Designing a minibinder for LYR motif-containing protein 2

The starting design is a 93-residue minibinder, with an acidic opening loop followed by two main helices. Its target is LYR motif-containing protein 2 from Zygoptera, possibly just one domain of it. How do they sit together? The model cannot place one against the other with confidence.

Target: MAGKITPTLSLKQFMMRKQVLGLYRSILRTIREVPGEKNKKELKDWVRADFRSNMHVIDENAVKVLLQHGKTFQEELRRSLSMSR

Starting design: EEEEEEEEELDEEPEDETPEERIARLKRRIAKYEKKIKRSKKKIKKLEAEIAAAKSSGSSSRKIRGLSLAIASLKRLVGANSDLIALLEKKLQ

Predicted complex (target, then binder):
Amino acid sequence: MAGKITPTLSLKQFMMRKQVLGLYRSILRTIREVPGEKNKKELKDWVRADFRSNMHVIDENAVKVLLQHGKTFQEELRRSLSMSR
Amino acid sequence: EEEEEEEEELDEEPEDETPEERIARLKRRIAKYEKKIKRSKKKIKKLEAEIAAAKSSGSSSRKIRGLSLAIASLKRLVGANSDLIALLEKKLQ
């Protein structure tokens, strides 16, 4: 069986990866509240594409950048949705 | 139809990587983020034009709000990718 060597994550990298996945799922849940099925679908597609393009990231500083931006995005989204009432 | 891509390639540092190989790898990562920024900015311009058209045609506030949220998310993604590029550029120094 030639070919692929599967990388091993350190405990810290594993825990940070779980934080990214948890944030991603939380953002998707918040997007469910977005009015309009087209708008909801477009937001989901963009967030999914961003997550997929970043799911390989294991560098601690890079993960921290992604977490901070993702949290800020979710806060902005929640604020915008509450204002639309 | 051929959609098989390596989608779970972790961003690990290979063992025994030469300095030249490391530079090439980091530059490839930067290029990927630069391409994503370019696509996102292009999409932002398109969505801004859609908002202007929607306002002129009297489209619903729901549609306009959705477009505005999409623009905000793309701007956030541009910022995140820009910060990741800065981290990678520091590693090249």

Every structure and effect here comes from computation, and none from measurement. Each mutant is made from, and compared with, the best design so far, and mutations are always in the binder.

Can you tell me whether binding gets worse or better with Lys91Asn? Prediction: worse, most likely. The mutation removes a positive charge near the end of the second helix. Neither version docks reliably, so contacts cannot explain the drop.

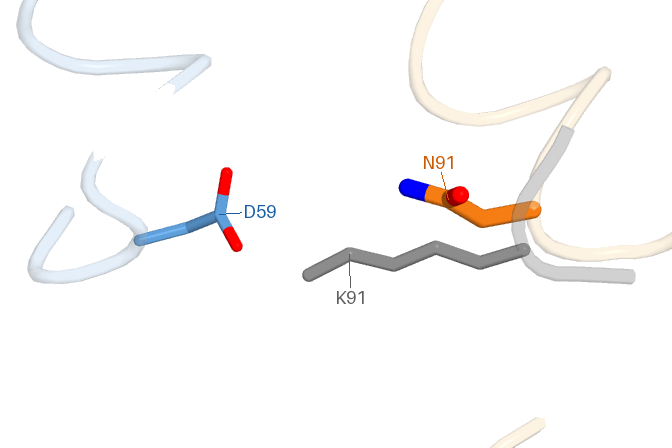
Lys91Asn and target Asp59, with the old side chain in gray, the new one in orange and target residues in blue. Here and below, any dashes link polar atoms that lie close in one sampled model; only those that persist from model to model count as bonds in the text.

True or false: Ser73Phe would boost affinity. Prediction: true, affinity goes up greatly. The binder now takes a definite position, with the new ring on its second helix nestled among target Leu43, Trp46, Val47, Asp50 and Phe73. This largely hydrophobic patch probably provides an anchorage that a small, polar serine cannot use. We keep the mutation.

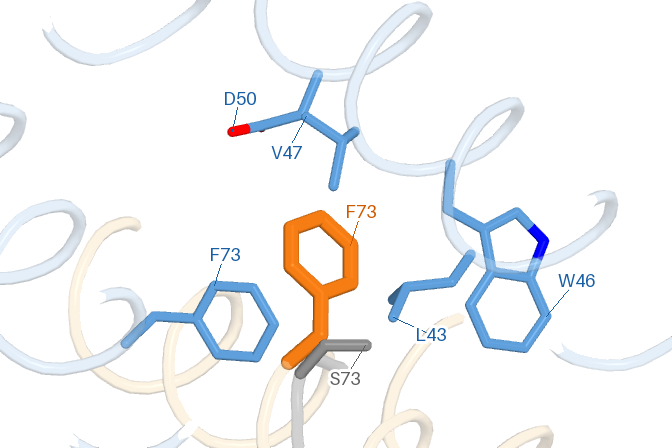
Ser73Phe with target Leu43, Trp46, Val47, Asp50 and Phe73.

Does Glu5Asp bring about stronger binding? Prediction: no, binding about matches the best design so far. The charge is unchanged, and neither residue holds a lasting contact with the target from this spot in the opening loop.

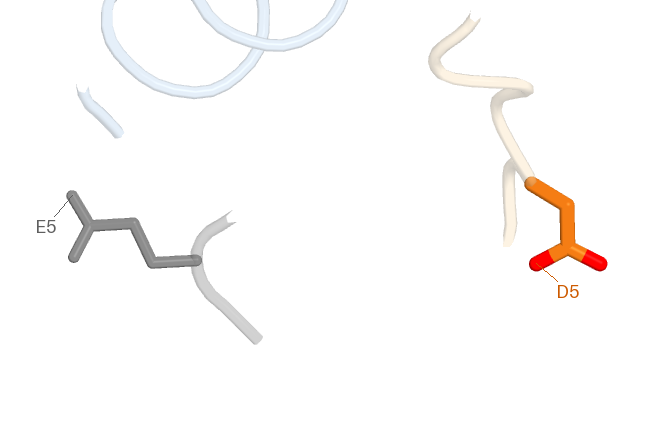
Glu5Asp, with the old binder laid onto the new pose and no target residue close enough to draw.

Would Glu8Ile count as an affinity-maturing change? Prediction: no, affinity stays roughly flat. In the loop, glutamate grazes target His56, whereas isoleucine rests against both Met55 and His56. Meanwhile binder Lys43 loses its packing with target Trp46, which may offset the gain.

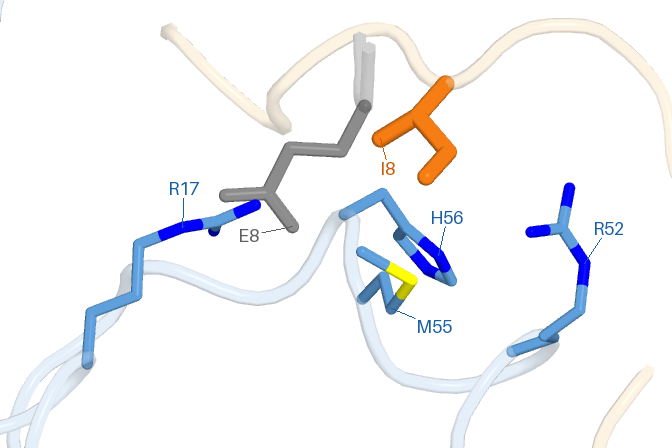
Glu8Ile with target Arg17, Arg52, Met55 and His56.

Is binding worse or better with Glu6Ala + Arg65Lys + Ala70Pro + Ala80Gly? Prediction: worse, most likely. Ala6, in the loop, only brushes target His56. On the second helix, Lys65 loses arginine's hydrogen bond to the backbone of target Ser80, Gly80 loosens the contact with target His69, and Pro70 still meets target Trp46. Proline and glycine both tend to destabilize helices, a plausible cause, but we cannot single out one mutation.

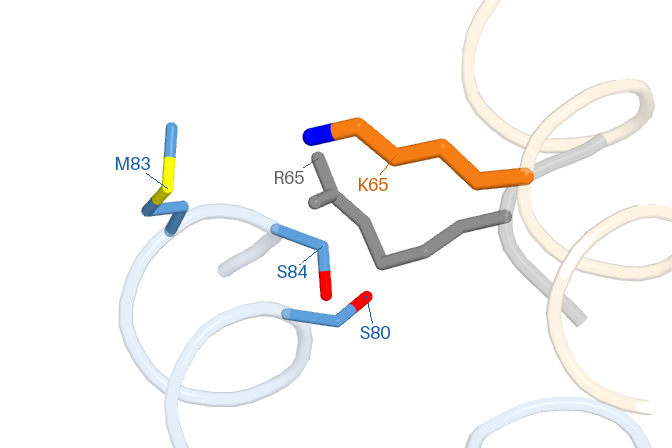
Arg65Lys with target Ser80, Met83 and Ser84.

True or false: Leu69Lys would raise affinity. Prediction: false; affinity goes down sharply. This second-helix leucine lies against target Leu77 and Ser80. Lysine reaches target Leu77 and Leu81 and hydrogen-bonds to Ser80, while binder Arg76 gains a salt bridge to target Glu76. Why should added contacts fail to help? Probably because burying a charge among leucines costs more than they repay.

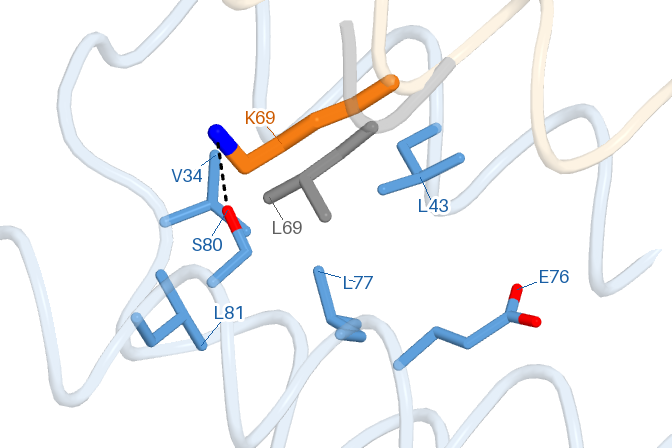
Leu69Lys with target Val34, Leu43, Leu77, Ser80 and Leu81.

Does Ala70Met lead to stronger binding? Prediction: yes, stronger binding results. Alanine reaches only target Trp46 from the second helix, while methionine also extends along Asn39 and Glu42. The longer, flexible side chain seems to cover surface that alanine leaves bare. We carry it forward alongside Phe73.

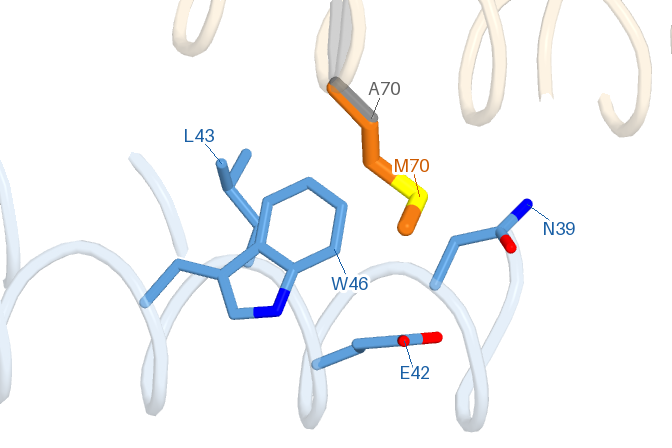
Ala70Met with target Asn39, Glu42, Leu43 and Trp46.

Would Lys43Val + Arg65Ala + Ala80Asn + Leu87Ile mature affinity? Prediction: no, it erodes affinity. Val43, on the first helix, meets target Trp46 more fully than lysine does. On the second, Asn80 adds a backbone hydrogen bond with target His69, Ile87 keeps leucine's contacts with target Asn61 and Ala62, and Ala65 gives up arginine's hold on target Ser80 and Ser84. That loss may matter, but so may the lower helix-forming tendency of valine, asparagine and isoleucine.

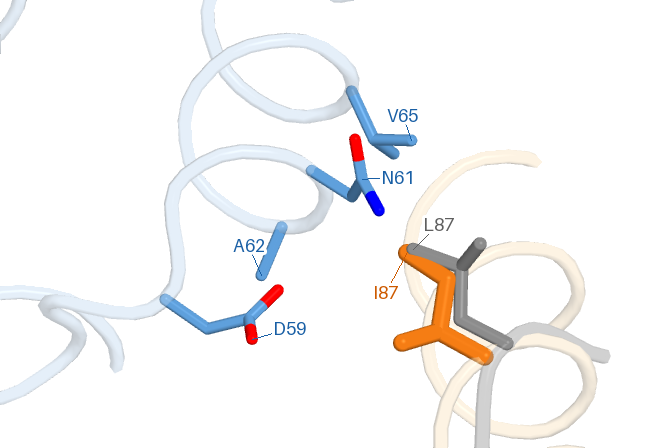
Leu87Ile with target Asp59, Asn61, Ala62 and Val65.

Can you tell me which way binding moves with Glu9Met + Lys43Arg + Gly66Ser + Leu74Asn? Prediction: toward better, most likely. On the second helix, Ser66 turns glycine's glancing contacts into packing against target Pro35 and Asn39, with a hydrogen bond to the latter. Arg43 settles against target Trp46, and binder Arg76 picks up target His69. Met9 still only skims target His56, and Asn74 touches target Trp46 as leucine does. Serine and arginine offer the readiest explanation, though neither is tested alone. All four mutations join the best design so far.

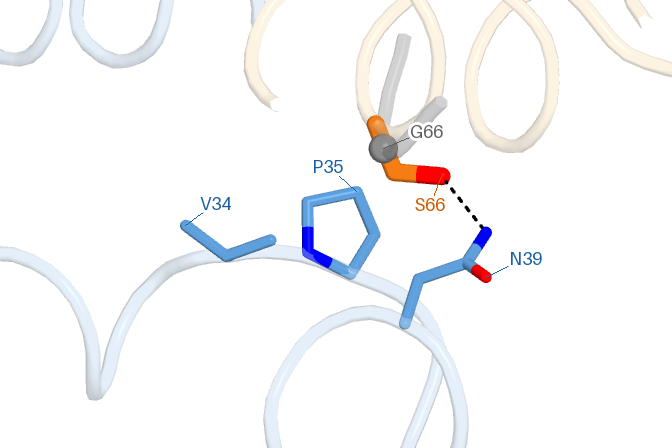
Gly66Ser with target Val34, Pro35 and Asn39.

True or false: Met9Lys + Asn74Gly + Gly79Lys + Leu87Ala would improve affinity. Prediction: false; affinity stays about level. Positions 9 and 79 remain marginal, Gly74 retreats from target Trp46, and Ala87 lets go of target Asn61 and Ala62. Other contacts shuffle: binder Met70 trades target Trp46 for Leu43, binder Lys36 gains a hydrogen bond to target Asn54, and binder Arg65 loses its bond to the target's Ser80 backbone. The interface appears able to absorb these changes.

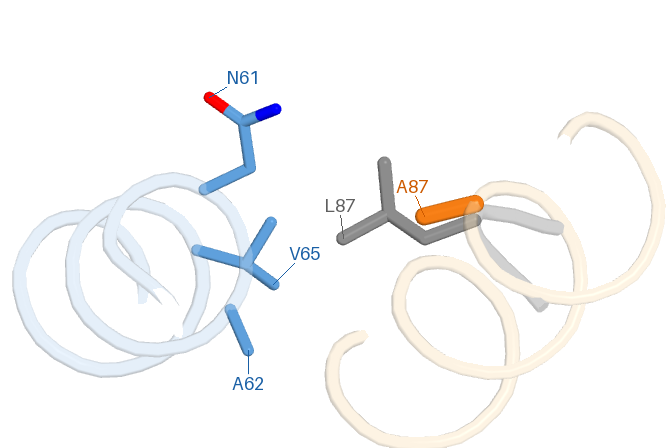
Leu87Ala with target Asn61, Ala62 and Val65.

Does Leu84Met strengthen binding? Prediction: no, binding is much the same. Late in the second helix, methionine keeps leucine's contacts with target Ala62 and Val65 and adds Leu66. Either side chain seems to suit this nonpolar patch.

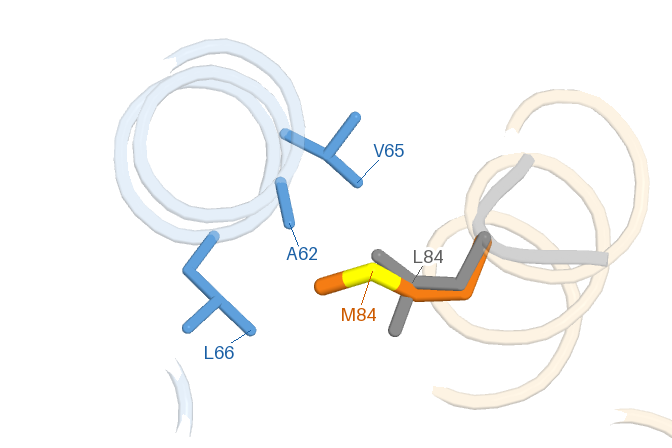
Leu84Met with target Ala62, Val65 and Leu66.

Would you call Leu10Gly + Arg43Met + Arg62Leu + Asp83Pro affinity-maturing? Prediction: no, it erodes affinity severely. The model no longer finds a dependable placement. Before mutation, Leu10 in the loop lies against target His56 and Ile58, Arg43 against target Trp46, and Arg62 against target Pro35, while Asp83 touches target Val65 and hydrogen-bonds to His69. A proline within the second helix and the loss of the loop's leucine are both suspects, but their effects cannot be separated.

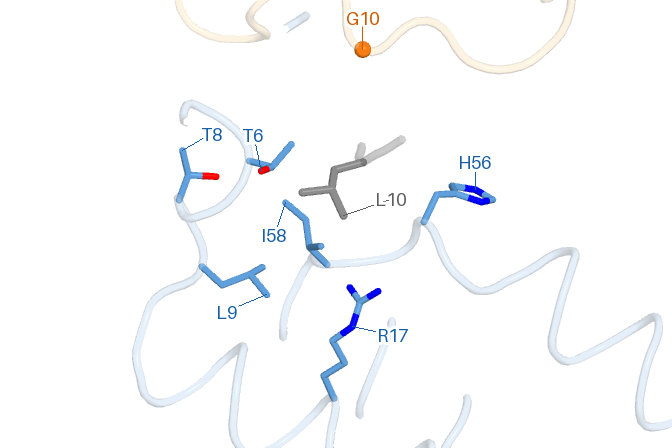
Leu10Gly, with the mutant laid onto the earlier pose, beside target Thr8, Leu9, His56 and Ile58.

Does binding get worse or better with Gly79Ala? Prediction: most likely neither. Alanine generally suits a helix better than glycine, but at this second-helix position both only graze target His69.

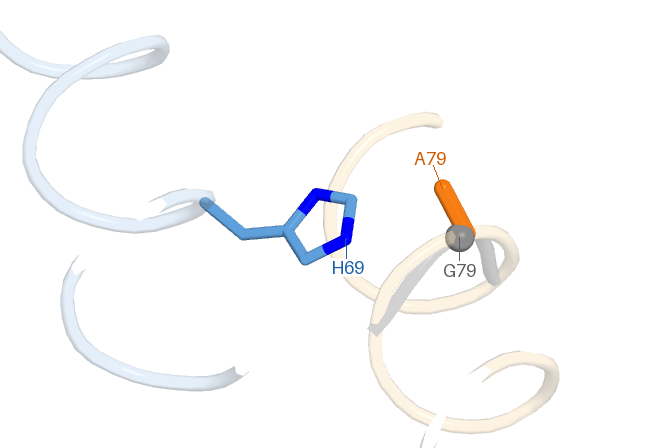
Gly79Ala with target His69.

True or false: Lys91Tyr would increase affinity. Prediction: false; affinity holds about steady. In the best design so far, Lys91 forms a salt bridge with target Asp59. Tyrosine leans on that aspartate and hydrogen-bonds to it and to target Asn61, apparently an even exchange.

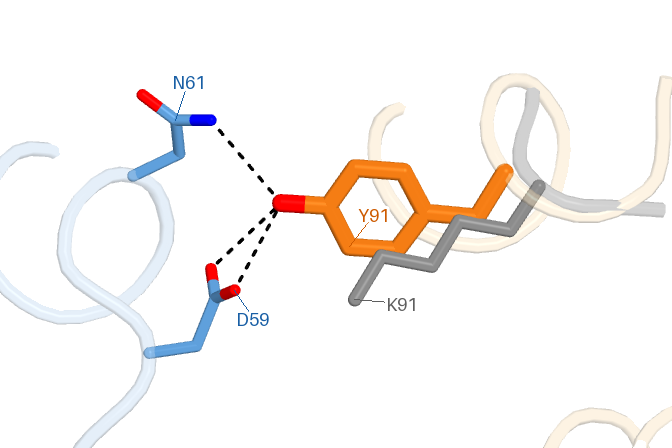
Lys91Tyr with target Asp59 and Asn61.

Does Met9Asp + Arg65Leu + Met70Lys + Val78Ile give stronger binding? Prediction: no, binding roughly matches the best design so far. Positions 9 and 78 contribute little contact either way. Leu65 leaves target Ser80 and Ser84 for Pro35, and binder Leu69 also slips off target Ser80. Lys70 keeps methionine's contacts and adds target Leu43, a hydrogen bond to Asn39 and a salt bridge to Glu42. Having an acidic partner may be why lysine is tolerated here, at least in this combination.

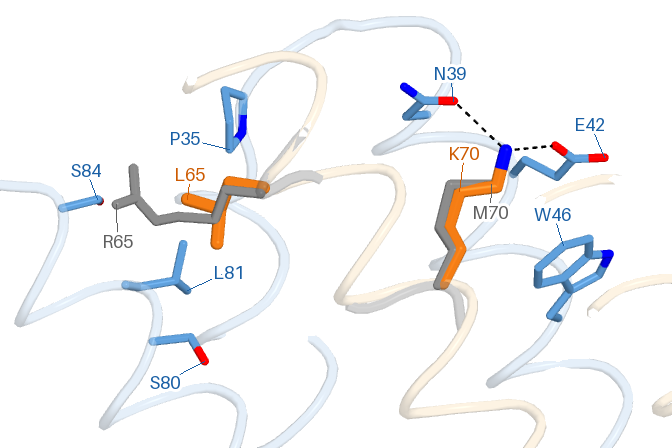
Met70Lys and Arg65Leu with target Pro35, Asn39, Glu42, Trp46, Ser80 and Ser84.

Would Leu84Ile be an affinity-maturing change? Prediction: no, affinity stays essentially flat. The contact shifts from target Ala62 and Val65 to Leu66, again suggesting that this patch accepts differently shaped hydrophobic side chains.

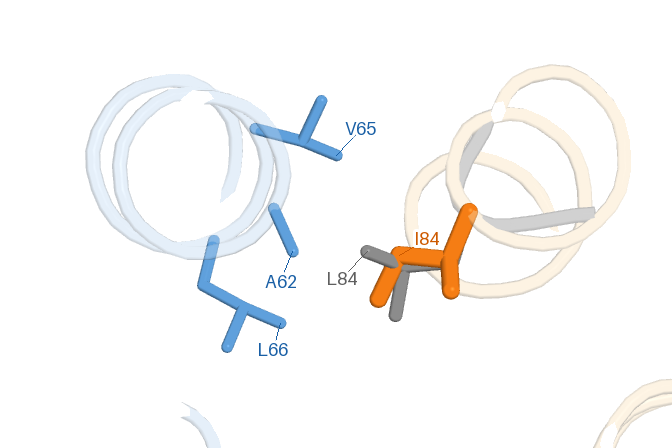
Leu84Ile with target Ala62, Val65 and Leu66.

Can you say whether binding worsens or improves with Ala80Arg? Prediction: most likely neither. Alanine touches only target His69 from the second helix. Arginine adds target Val65 and Leu66 and forms a salt bridge with Asp50, but binder Leu77 loses its contact with that aspartate. The gains and costs may cancel.

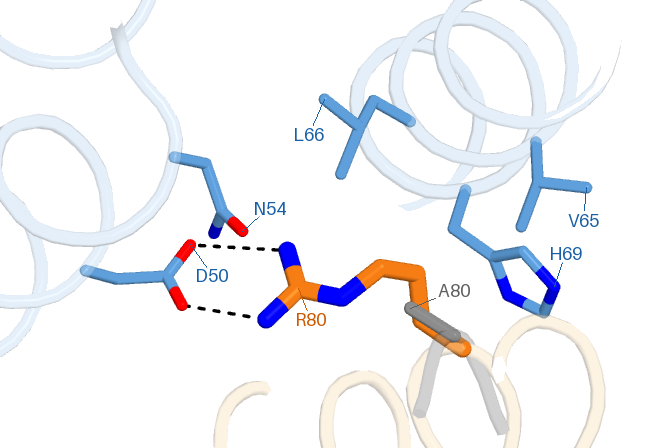
Ala80Arg with target Asp50, Val65, Leu66 and His69.

True or false: Leu69Val + Met70Gln + Leu77Tyr + Leu87Gly would lift affinity. Prediction: false; affinity falls steeply. The docking becomes uncertain, so we have no new contacts to inspect. All four original residues line the second helix's binding face: Leu69 at target Leu77, Ser80 and Leu81, Met70 at target Asn39, Glu42 and Trp46, Leu77 at target Asp50, and Leu87 at target Asn61 and Ala62. Reshaping so much around the binder's Phe73 may spoil the fit, though no single cause is isolated.

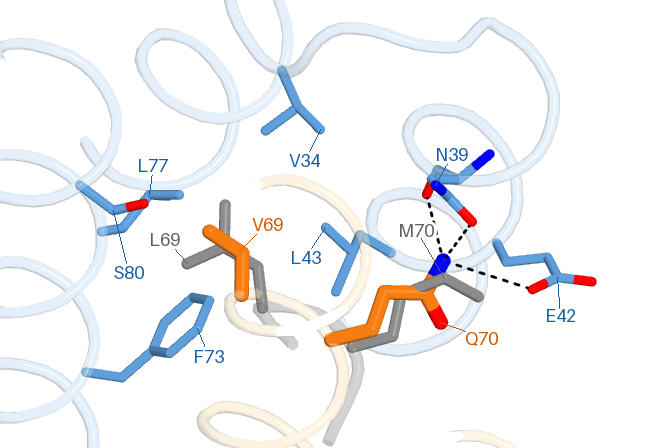
Leu69Val and Met70Gln with target Val34, Asn39, Glu42, Leu43, Leu77 and Ser80.

Does Leu69Met make binding stronger? Prediction: no, binding stays about the same. Methionine retains target Leu77, Ser80 and Leu81 and adds Val34, while binder Arg65 loses its hydrogen bond to the target's Ser80 backbone. Set beside the lysine result, this suggests a site that wants an uncharged, hydrophobic occupant.

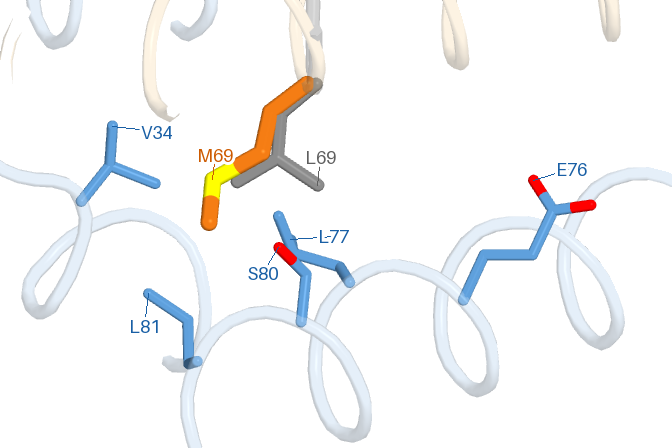
Leu69Met with target Val34, Leu77, Ser80 and Leu81.

The best design overall carries Glu9Met + Lys43Arg + Gly66Ser + Ala70Met + Ser73Phe + Leu74Asn. It is predicted to bind far better than the starting design, through a confidently modelled interface.

Final design: EEEEEEEEMLDEEPEDETPEERIARLKRRIAKYEKKIKRSKKRIKKLEAEIAAAKSSGSSSRKIRSLSLMIAFNKRLVGANSDLIALLEKKLQ

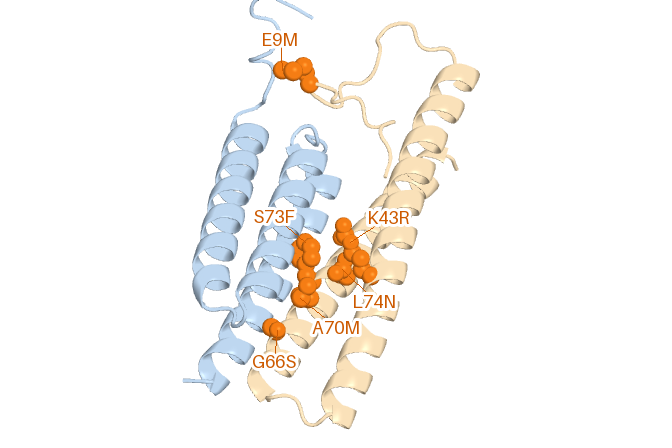
The final complex, with the target in pale blue, the binder in pale orange and side chains that differ from the start as orange spheres.

So what does this target want from a binder? The predictions favor a helix with phenylalanine at position 73, set among the target's Leu43, Trp46, Val47 and Phe73. Beside it they favor leucine or methionine at 69, facing target Leu77 and Leu81, and a long side chain at 70, facing target Asn39, Glu42 and Trp46, with methionine the best supported. Serine at 66 by target Asn39 and arginine at 43 by target Trp46 are favored as part of a group. Farther along, binder position 84 accepts leucine, methionine or isoleucine, and position 91 reaches target Asp59 about equally well with lysine or tyrosine. Binder Leu10 and Asp83 also sit in the interface, though their individual worth is untested.

The predictions argue against lysine at 69 and, less directly, against proline in the binding helix or changing several of its hydrophobic contacts at once. Extra contacts in the loop or at positions 80 and 84 bring no predicted gain on their own.